Nanobody designs against a phage-related transcriptional regulator from Clostridium

Target sequence, possibly a single domain of the regulator: MLGENLKRIRKNKRMSTRELARECNMCNSIISNIESGKSKNPTIDTVKKLAKALNVSIDELVEL

Starting nanobody (VHH): EVQLVESGGGLVQPGGSLRLSCAASGFTIDEYHMSWVRQAPGKGLEWVAVILSGTDIIDYVDSVKGRFTISRDNAKKSLYLQMNSLRAEDTAVYYCARIKRGYTYGETLQIDVRGQGTLVTVSS

Here is the predicted structure of the unmutated complex.
């Protein structure tokens, strides 16, 4: 699940949602909505930005 | 053994529609990013659409946005490309492709497995 994976990876990197949002140049609410499951299918551009900021593959973010 | 088999190609007039199908075997289709790529006569491969593993996160090359729709049916182990409002420049051999693991934010899609292709000809 993208939201669960994002939260886990972000916390492992010791980043707040605000820090990650700043790194990705996006609103904090975008991160919060993905992590909560309110946004299940963000754009691939959003996923790429998250992967870059967290230094992980897109595979790791979306894996089941 | 891993196989992808495309079907649904043919000759169609401009403005027409075609639906391409891809039957996958030997792997769980939802566990891989899947893509349609095409090769126009005398050209290299061009990615057309991608759907990410385990999600409905989808992207298209700009030239087909609003006209083409990728979809996946996990129960039927199939990938589809609905092509509407076809144009002459869409003429190509279309390939179903499984994307190599390790797709990263800065990389071109790297094909792991692809089928034999199905020819789409858009002509008056």
């Amino acid at each position: 699940m993208l939201g669960e994976n994002l939260k886990r990876i972000r916390k492992n990197k010791r980043m707040s949602t605000r820090e990650l949002a700043r790194e990705c140049n996006m609103c904090n609410s975008i991160i919060s909505n993905i992590e909560s499951g309110k946004s299940k299918n963000p754009t691939i551009d959003t996923v790429k930005k998250l992967a870059k900021a967290l230094n992980v593959s897109i595979d790791e973010l979306v894996e089941l | 053994e891993v196989q992808l088999v495309e079907s649904g190609g043919g000759l169609v007039q401009p403005g027409g529609s075609l639906r391409l199908s891809c039957a996958a075997s030997g792997f769980t289709i939802d566990e891989y990013h899947m893509s349609w790529v095409r090769q126009a006569p005398g050209k290299g491969l061009e990615w057309v659409a991608v759907i990410l593993s385990g999600t409905d996160i989808i992207d298209y090359v700009d030239s087909v946005k609003g006209r083409f729709t990728i979809s996946r049916d996990n129960a039927k182990k199939s990938l589809y490309l609905q092509m509407n409002s076809l144009r002459a420049e869409d003429t190509a051999v279309y390939y179903c492709a499984r994307i190599k693991r390790g797709y990263t934010y800065g990389e071109t899609l790297q094909i792991d497995v692809r089928g034999q292709g199905t020819l789409v000809t858009v002509s008056s």

Residues are numbered sequentially along each chain, not by an antibody scheme. Every structure and outcome here was predicted, and none was checked by experiment.

The target site combined helical residues, including Ile44, Lys48, Ile58, Asp59 and Val62, with loop residues Asn41 and Pro42. In the starting model, binder His33 of CDR1 hydrogen-bonded to target Asp59. In CDR2, Leu52, Ile57 and the binder's own Asp59 surrounded target Ile44, Thr55 lay against target Val62, and Asp56 and Ile57 met the loop. In CDR3, Arg101, Gly102 and Tyr103 gathered around target Ile58 and Asp59, while Tyr105 rested on target Lys48, Ala51 and Lys52.

Each design made one or two swaps in the parent sequence, meaning the best nanobody up to that point.

The first design combined Arg101Lys and Tyr103Asn in CDR3, and the modelled interaction got weaker. Arg101 had formed a salt bridge with target Asp59, while Tyr103 had packed against target Ile58 and made backbone hydrogen bonds with both. The variant could not be placed reliably, so its contacts were unknown.

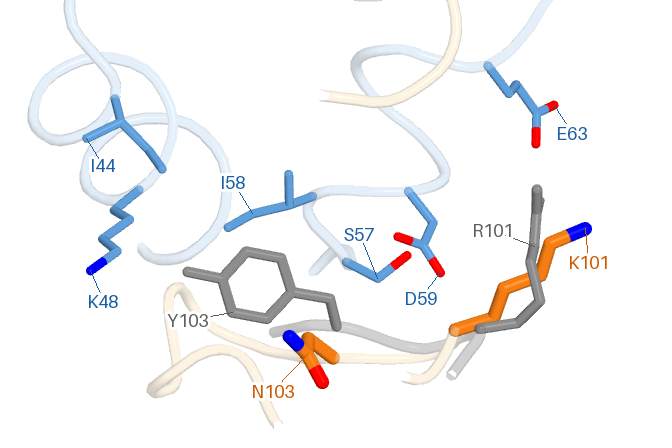
Arg101Lys and Tyr103Asn near target Ile58 and Asp59, with old side chains in gray, new ones in orange and target residues in blue. In every panel, a dashed line is a polar contact in that particular model; only those that persist from model to model count as bonds in the text.

Thr55Leu in CDR2 weakened the modelled interaction. Threonine had rested on target Val62, and no dependable pose emerged with leucine. Although leucine generally suits a valine neighbour, this position may have needed something smaller or more polar.

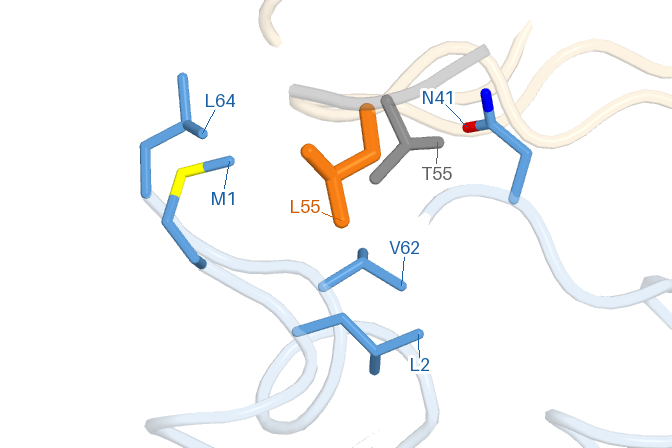
Thr55Leu with target Leu2, Val62 and Leu64.

With Leu52Phe and Gly54Met in CDR2, the predicted interaction was weaker. Leu52 had packed against target Ile44, and Gly54 had grazed target Leu64. Two larger side chains may have crowded the interface, but the new arrangement was too uncertain to tell.

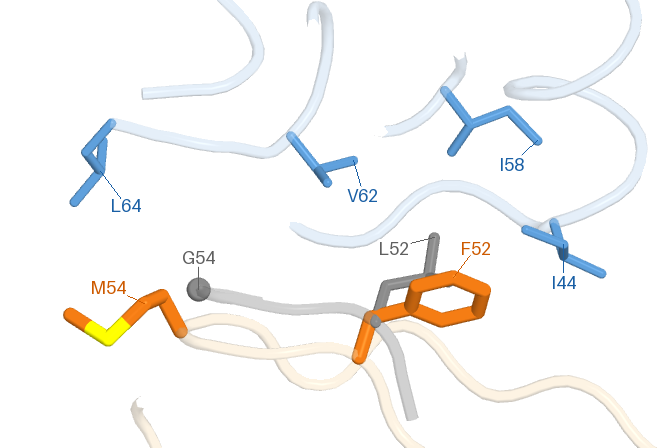
Leu52Phe and Gly54Met beside target Ile44, Val62 and Leu64.

Arg101Gln and Gly102Pro in CDR3 left the modelled interaction about as strong as before. The salt bridge to target Asp59 gave way to simple packing by glutamine. Proline, which has no backbone NH, lost glycine's hydrogen bond to that aspartate and only brushed it and target Ser57. Neither bond seemed essential, but the swaps were not kept.

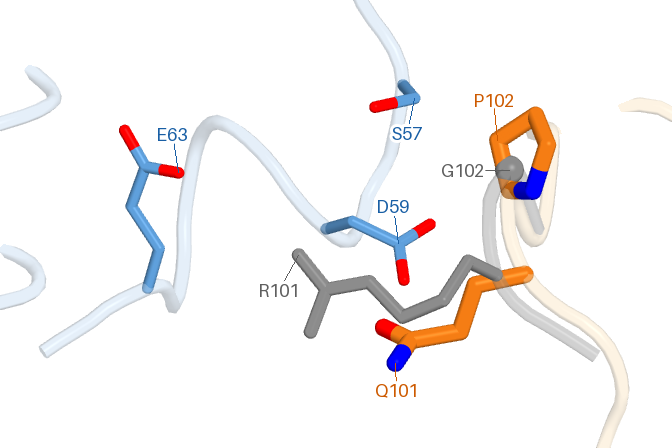
Arg101Gln and Gly102Pro near target Ser57, Asp59 and Glu63.

Pairing Leu52Tyr with Asp59Thr in the binder's CDR2 gave a weaker modelled interaction. Both original residues had lain against target Ile44, and the variant found no convincing placement. An aromatic ring at position 52 may again have fitted poorly, though the lost aspartate could also have mattered.

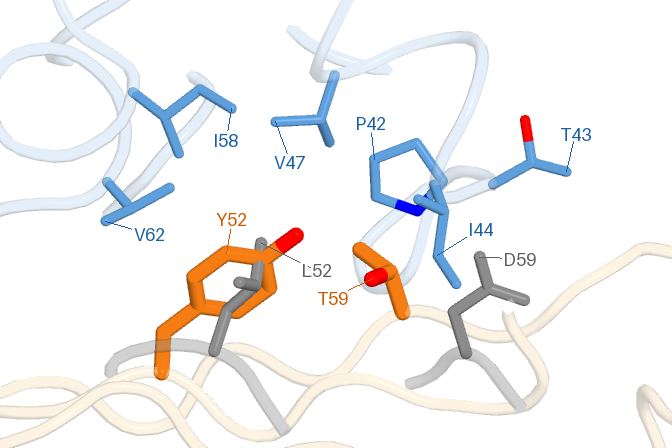
Binder swaps Leu52Tyr and Asp59Thr around target Ile44, Val47 and Ile58.

His33Phe in CDR1 made no appreciable difference to the modelled interaction. Histidine's hydrogen bond to target Asp59 was replaced by packing against target Ile58, Asp59 and Val62. Nonpolar contact apparently made up for the polar bond, and the parent sequence stayed as it was.

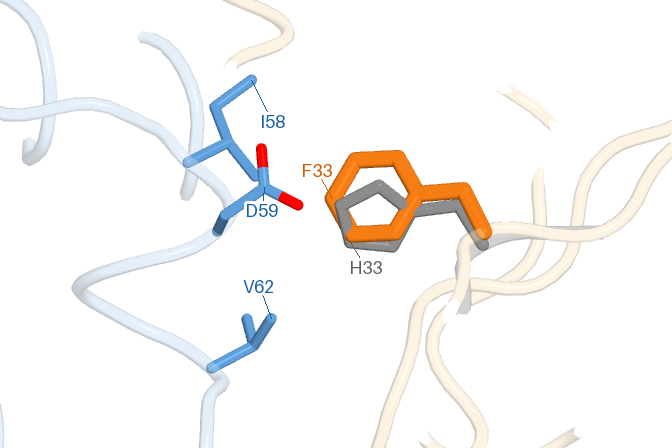
His33Phe facing target Ile58, Asp59 and Val62.

Ser53His in CDR2 came with Tyr103Phe in CDR3, and the computed interaction weakened. Ser53 had only just reached target Val62, while Tyr103 had engaged target Ile58 and Asp59. Phenylalanine could in principle preserve those backbone bonds and that packing, and without a trustworthy new pose the contacts offered no explanation.

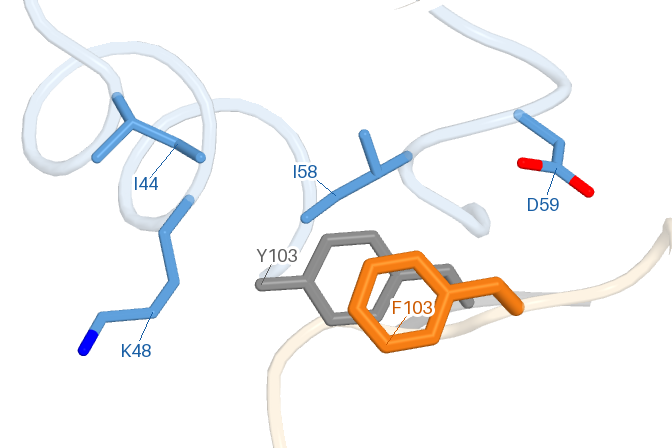
Tyr103Phe among target Ile44, Lys48, Ile58 and Asp59.

The design carrying Ser53Asp and Tyr105Ala had a weaker modelled interaction. Alanine removed the CDR3 ring that had covered target Lys48, Ala51 and Lys52, while aspartate added charge at a position beside target Val62. Either could have hurt, and the binder's placement was unresolved.

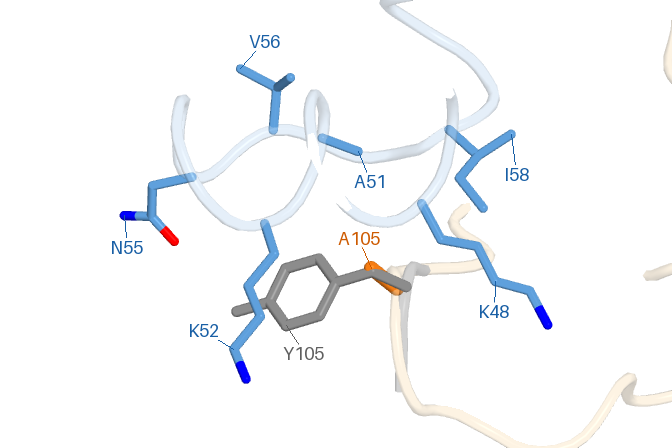
Tyr105Ala alongside target Lys48, Ala51 and Lys52.

Leu52Pro, made alone, weakened the predicted interaction. Leucine had supplied hydrophobic contact with target Ile44, and the proline variant had no reliable pose. Proline may have shortened that reach or distorted the CDR2 backbone.

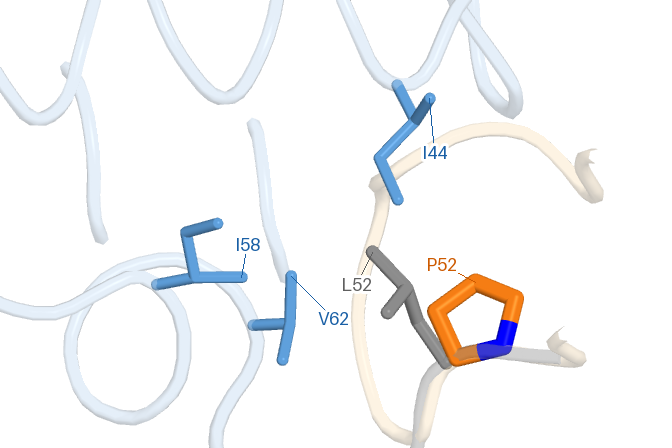
Leu52Pro, laid onto the parent's pose, with target Ile44, Ile58 and Val62.

With Ser53Lys in CDR2 and Thr104Asp in CDR3, the modelled interaction got stronger. Lys53 packed against target Val62, which serine had only grazed, while Asp104 stayed marginal, near target Ser57 and Ile58. Elsewhere, binder Glu31 gained contact with target Leu64, and binder Asp59 formed a salt bridge with target Lys48. Binder Leu52 left target Ile44, and Tyr103 lost its backbone hydrogen bonds. A long, positive side chain plausibly suited a valine flanked by acidic residues, though neither swap was tested alone. This design became the parent sequence.

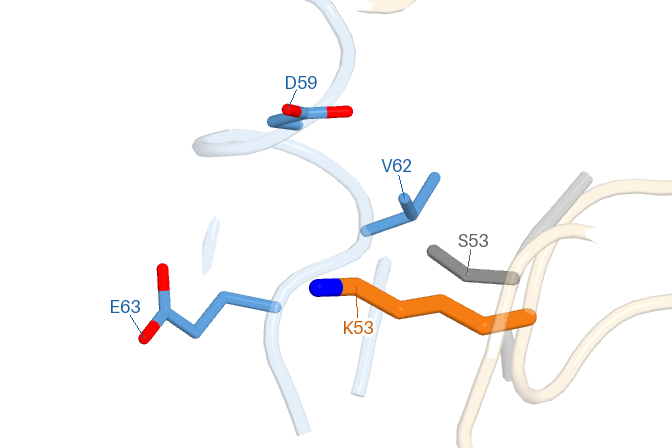
Ser53Lys beside target Asp59, Val62 and Glu63.

Lys53Glu together with Tyr103Asn made the modelled interaction much weaker. The parent residues had packed against target Val62 and Ile58, respectively, and the variant could not be positioned with confidence. Repulsion between Glu53 and target Asp59 and Glu63 was a plausible cause, but the asparagine's share was unknown.

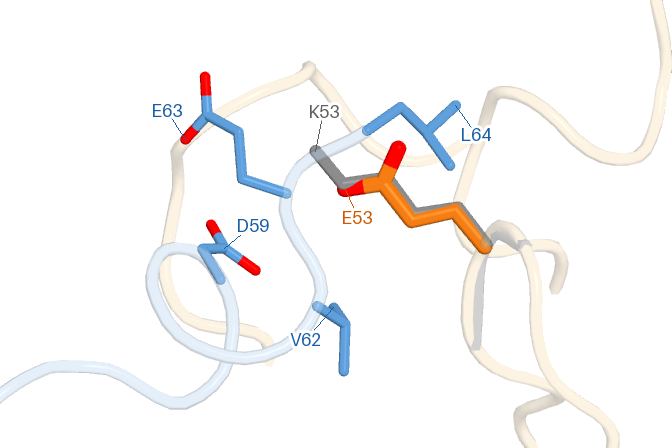
Lys53Glu, laid onto the parent's pose, near target Asp59, Val62 and Glu63.

After Glu31Asp in CDR1 and Arg101Asp in CDR3, the predicted interaction came out weaker. The shorter Asp31 scarcely reached target Leu64, where glutamate had packed. Arg101 had by then only brushed target Asp59, but its replacement set a negative charge close to that residue. Lost packing and repulsion may both have contributed.

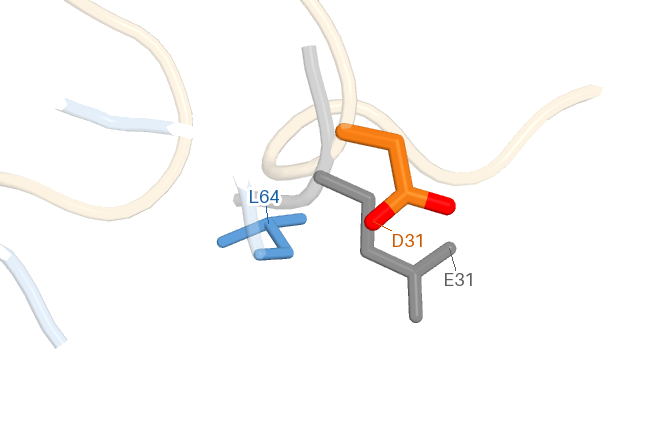
Glu31Asp next to target Leu64.

The binder's CDR2 swaps Ile57Met and Asp59Phe weakened the modelled interaction sharply. Ile57 had nestled among target Asn41, Pro42, Ile44 and Val47, while binder Asp59 had touched target Ile44 and paired with Lys48. No credible pose remained. Phenylalanine could not supply that salt bridge, and flexible methionine may have fitted less well than branched isoleucine.

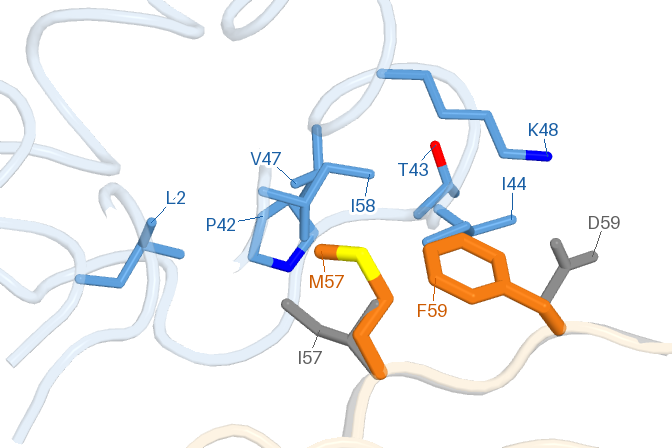
Binder swaps Ile57Met and Asp59Phe, laid onto the parent's pose, with target Pro42, Ile44, Val47 and Lys48.

His33Lys in CDR1 and Ile57Val in CDR2 produced a far weaker computed interaction. They replaced the histidine bonded to target Asp59 and trimmed a carbon from the side chain facing target Pro42 and Val47. The new contacts were uncertain, but lysine may have been unwelcome on a partly nonpolar surface, or valine may have left a gap.

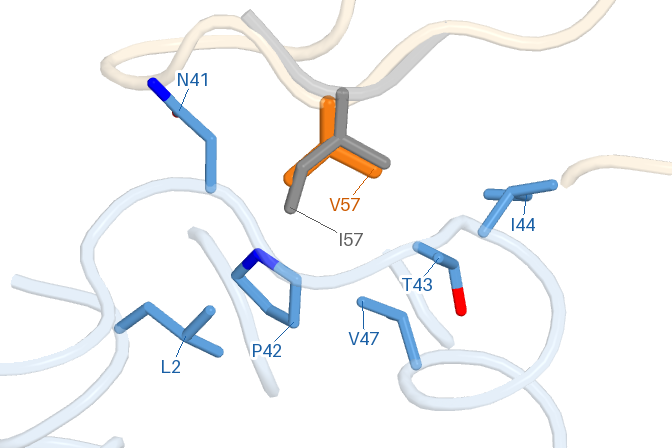
Ile57Val among target Asn41, Pro42, Ile44 and Val47.

His33Phe in CDR1 and Tyr105Trp in CDR3 strengthened the modelled interaction. Phe33 exchanged the hydrogen bond for packing against target Asp59 and Val62. Trp105 gave up tyrosine's contact with target Lys48 and only skimmed Lys52. Binder Leu52 settled against target Ile44 and Ile58, while Thr55 left target Val62. Since His33Phe alone had been neutral in the starting sequence, the gain may have depended on the tryptophan or on the swaps already adopted. Both new swaps entered the parent sequence.

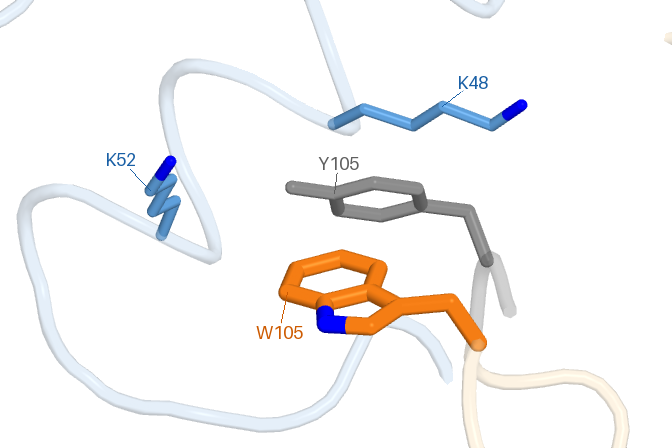
Tyr105Trp near target Lys48 and Lys52.

When Phe33Arg in CDR1 was combined with Asp104Glu in CDR3, the modelled interaction got much weaker. Phe33 had lain against target Asp59 and Val62, and Asp104 had hydrogen-bonded to the backbone of target Ile58 despite the like charge of target Asp59 nearby. The variant's pose was unreliable. Both designs with a positive residue at position 33 had now fared badly, suggesting that a ring suited it better, although each carried a second swap.

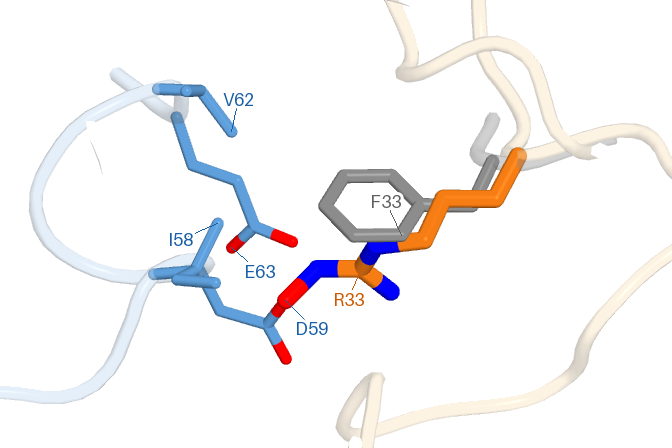
Phe33Arg facing target Ile58, Asp59, Val62 and Glu63.

Tyr103Gly in CDR3 made the predicted interaction stronger. Tyrosine had packed against target Ile58, whereas glycine made no consistent contact. Binder Trp105, however, now lay against target Ile44 and Ile58. Removing one ring probably gave the other the room or loop flexibility to reach this hydrophobic patch, and the swap was kept.

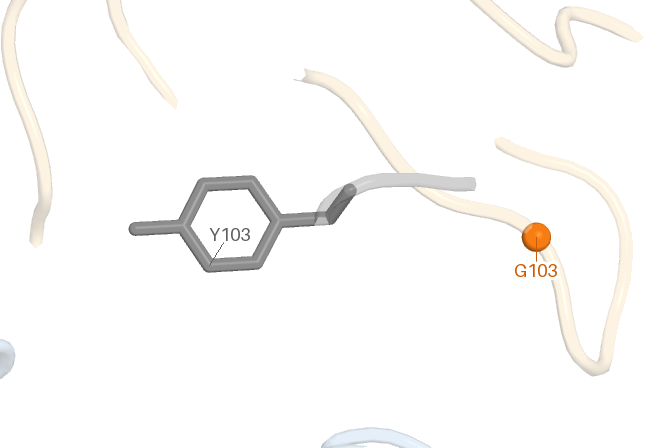
Tyr103Gly, with the old binder laid onto the new pose and no target residue close enough to draw.

Ile57Phe in CDR2 and Gly102Lys in CDR3 left the modelled interaction far weaker. Ile57 had fitted between the target loop and Ile44 and Val47, and Gly102 had made a backbone hydrogen bond to target Asp59. No clear placement emerged. Since proline had been tolerated at position 102 in an earlier parent, crowding at 57 seemed the likelier cause, though lysine could not be cleared.

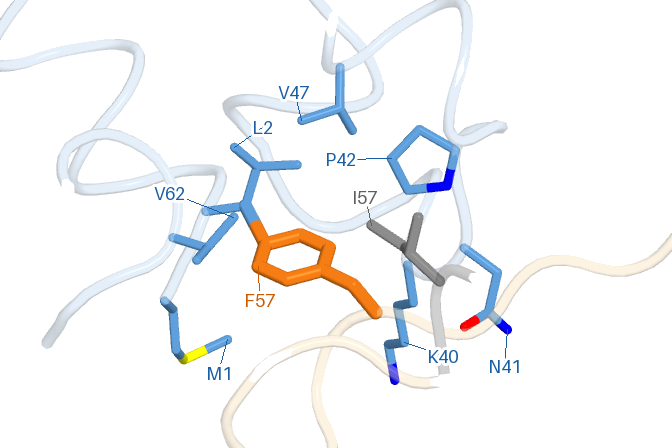
Ile57Phe near target Leu2, Asn41, Pro42 and Val47.

The best design overall carried His33Phe, Ser53Lys, Tyr103Gly, Thr104Asp and Tyr105Trp. Its modelled interaction was much stronger than that of the starting nanobody, and its interface was predicted with moderate confidence.

Final nanobody: EVQLVESGGGLVQPGGSLRLSCAASGFTIDEYFMSWVRQAPGKGLEWVAVILKGTDIIDYVDSVKGRFTISRDNAKKSLYLQMNSLRAEDTAVYYCARIKRGGDWGETLQIDVRGQGTLVTVSS

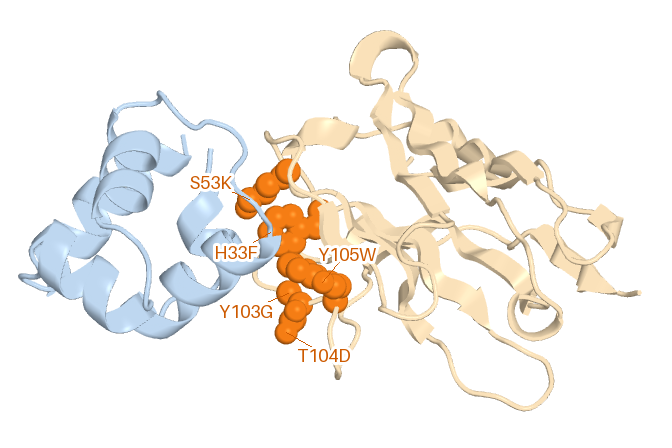
The whole final complex, with the target in pale blue, the binder in pale orange and side chains that differ from the start as orange spheres.

The predictions favored a binder that covered the target's hydrophobic Ile44, Val47, Ile58 and Val62 with well-fitted side chains. Aromatic Phe33 lay over target Ile58, Asp59 and Val62, and Trp105 reached target Ile44 and Ile58 once position 103 was glycine. Aliphatic Leu52 met target Ile44, while Ile57 packed against target Asn41, Pro42, Ile44 and Val47.

Around that patch, the models favored complementary charges. In the final complex, binder Lys53 lay against target Val62 and formed salt bridges with target Asp59 and Glu63, while binder Asp59 paired with target Lys48. Backbone hydrogen bonds linked binder Asp56 to target Asn41 and binder Gly102 to target Asp59.

The predictions argued against acidic residues at binder positions 53 and 101, positive residues at 33, aromatics or proline at 52, leucine at 55, and the replacements tried for Ile57 and binder Asp59. Only Leu52Pro and Thr55Leu among these were tested alone, so the other cautions rested on paired swaps.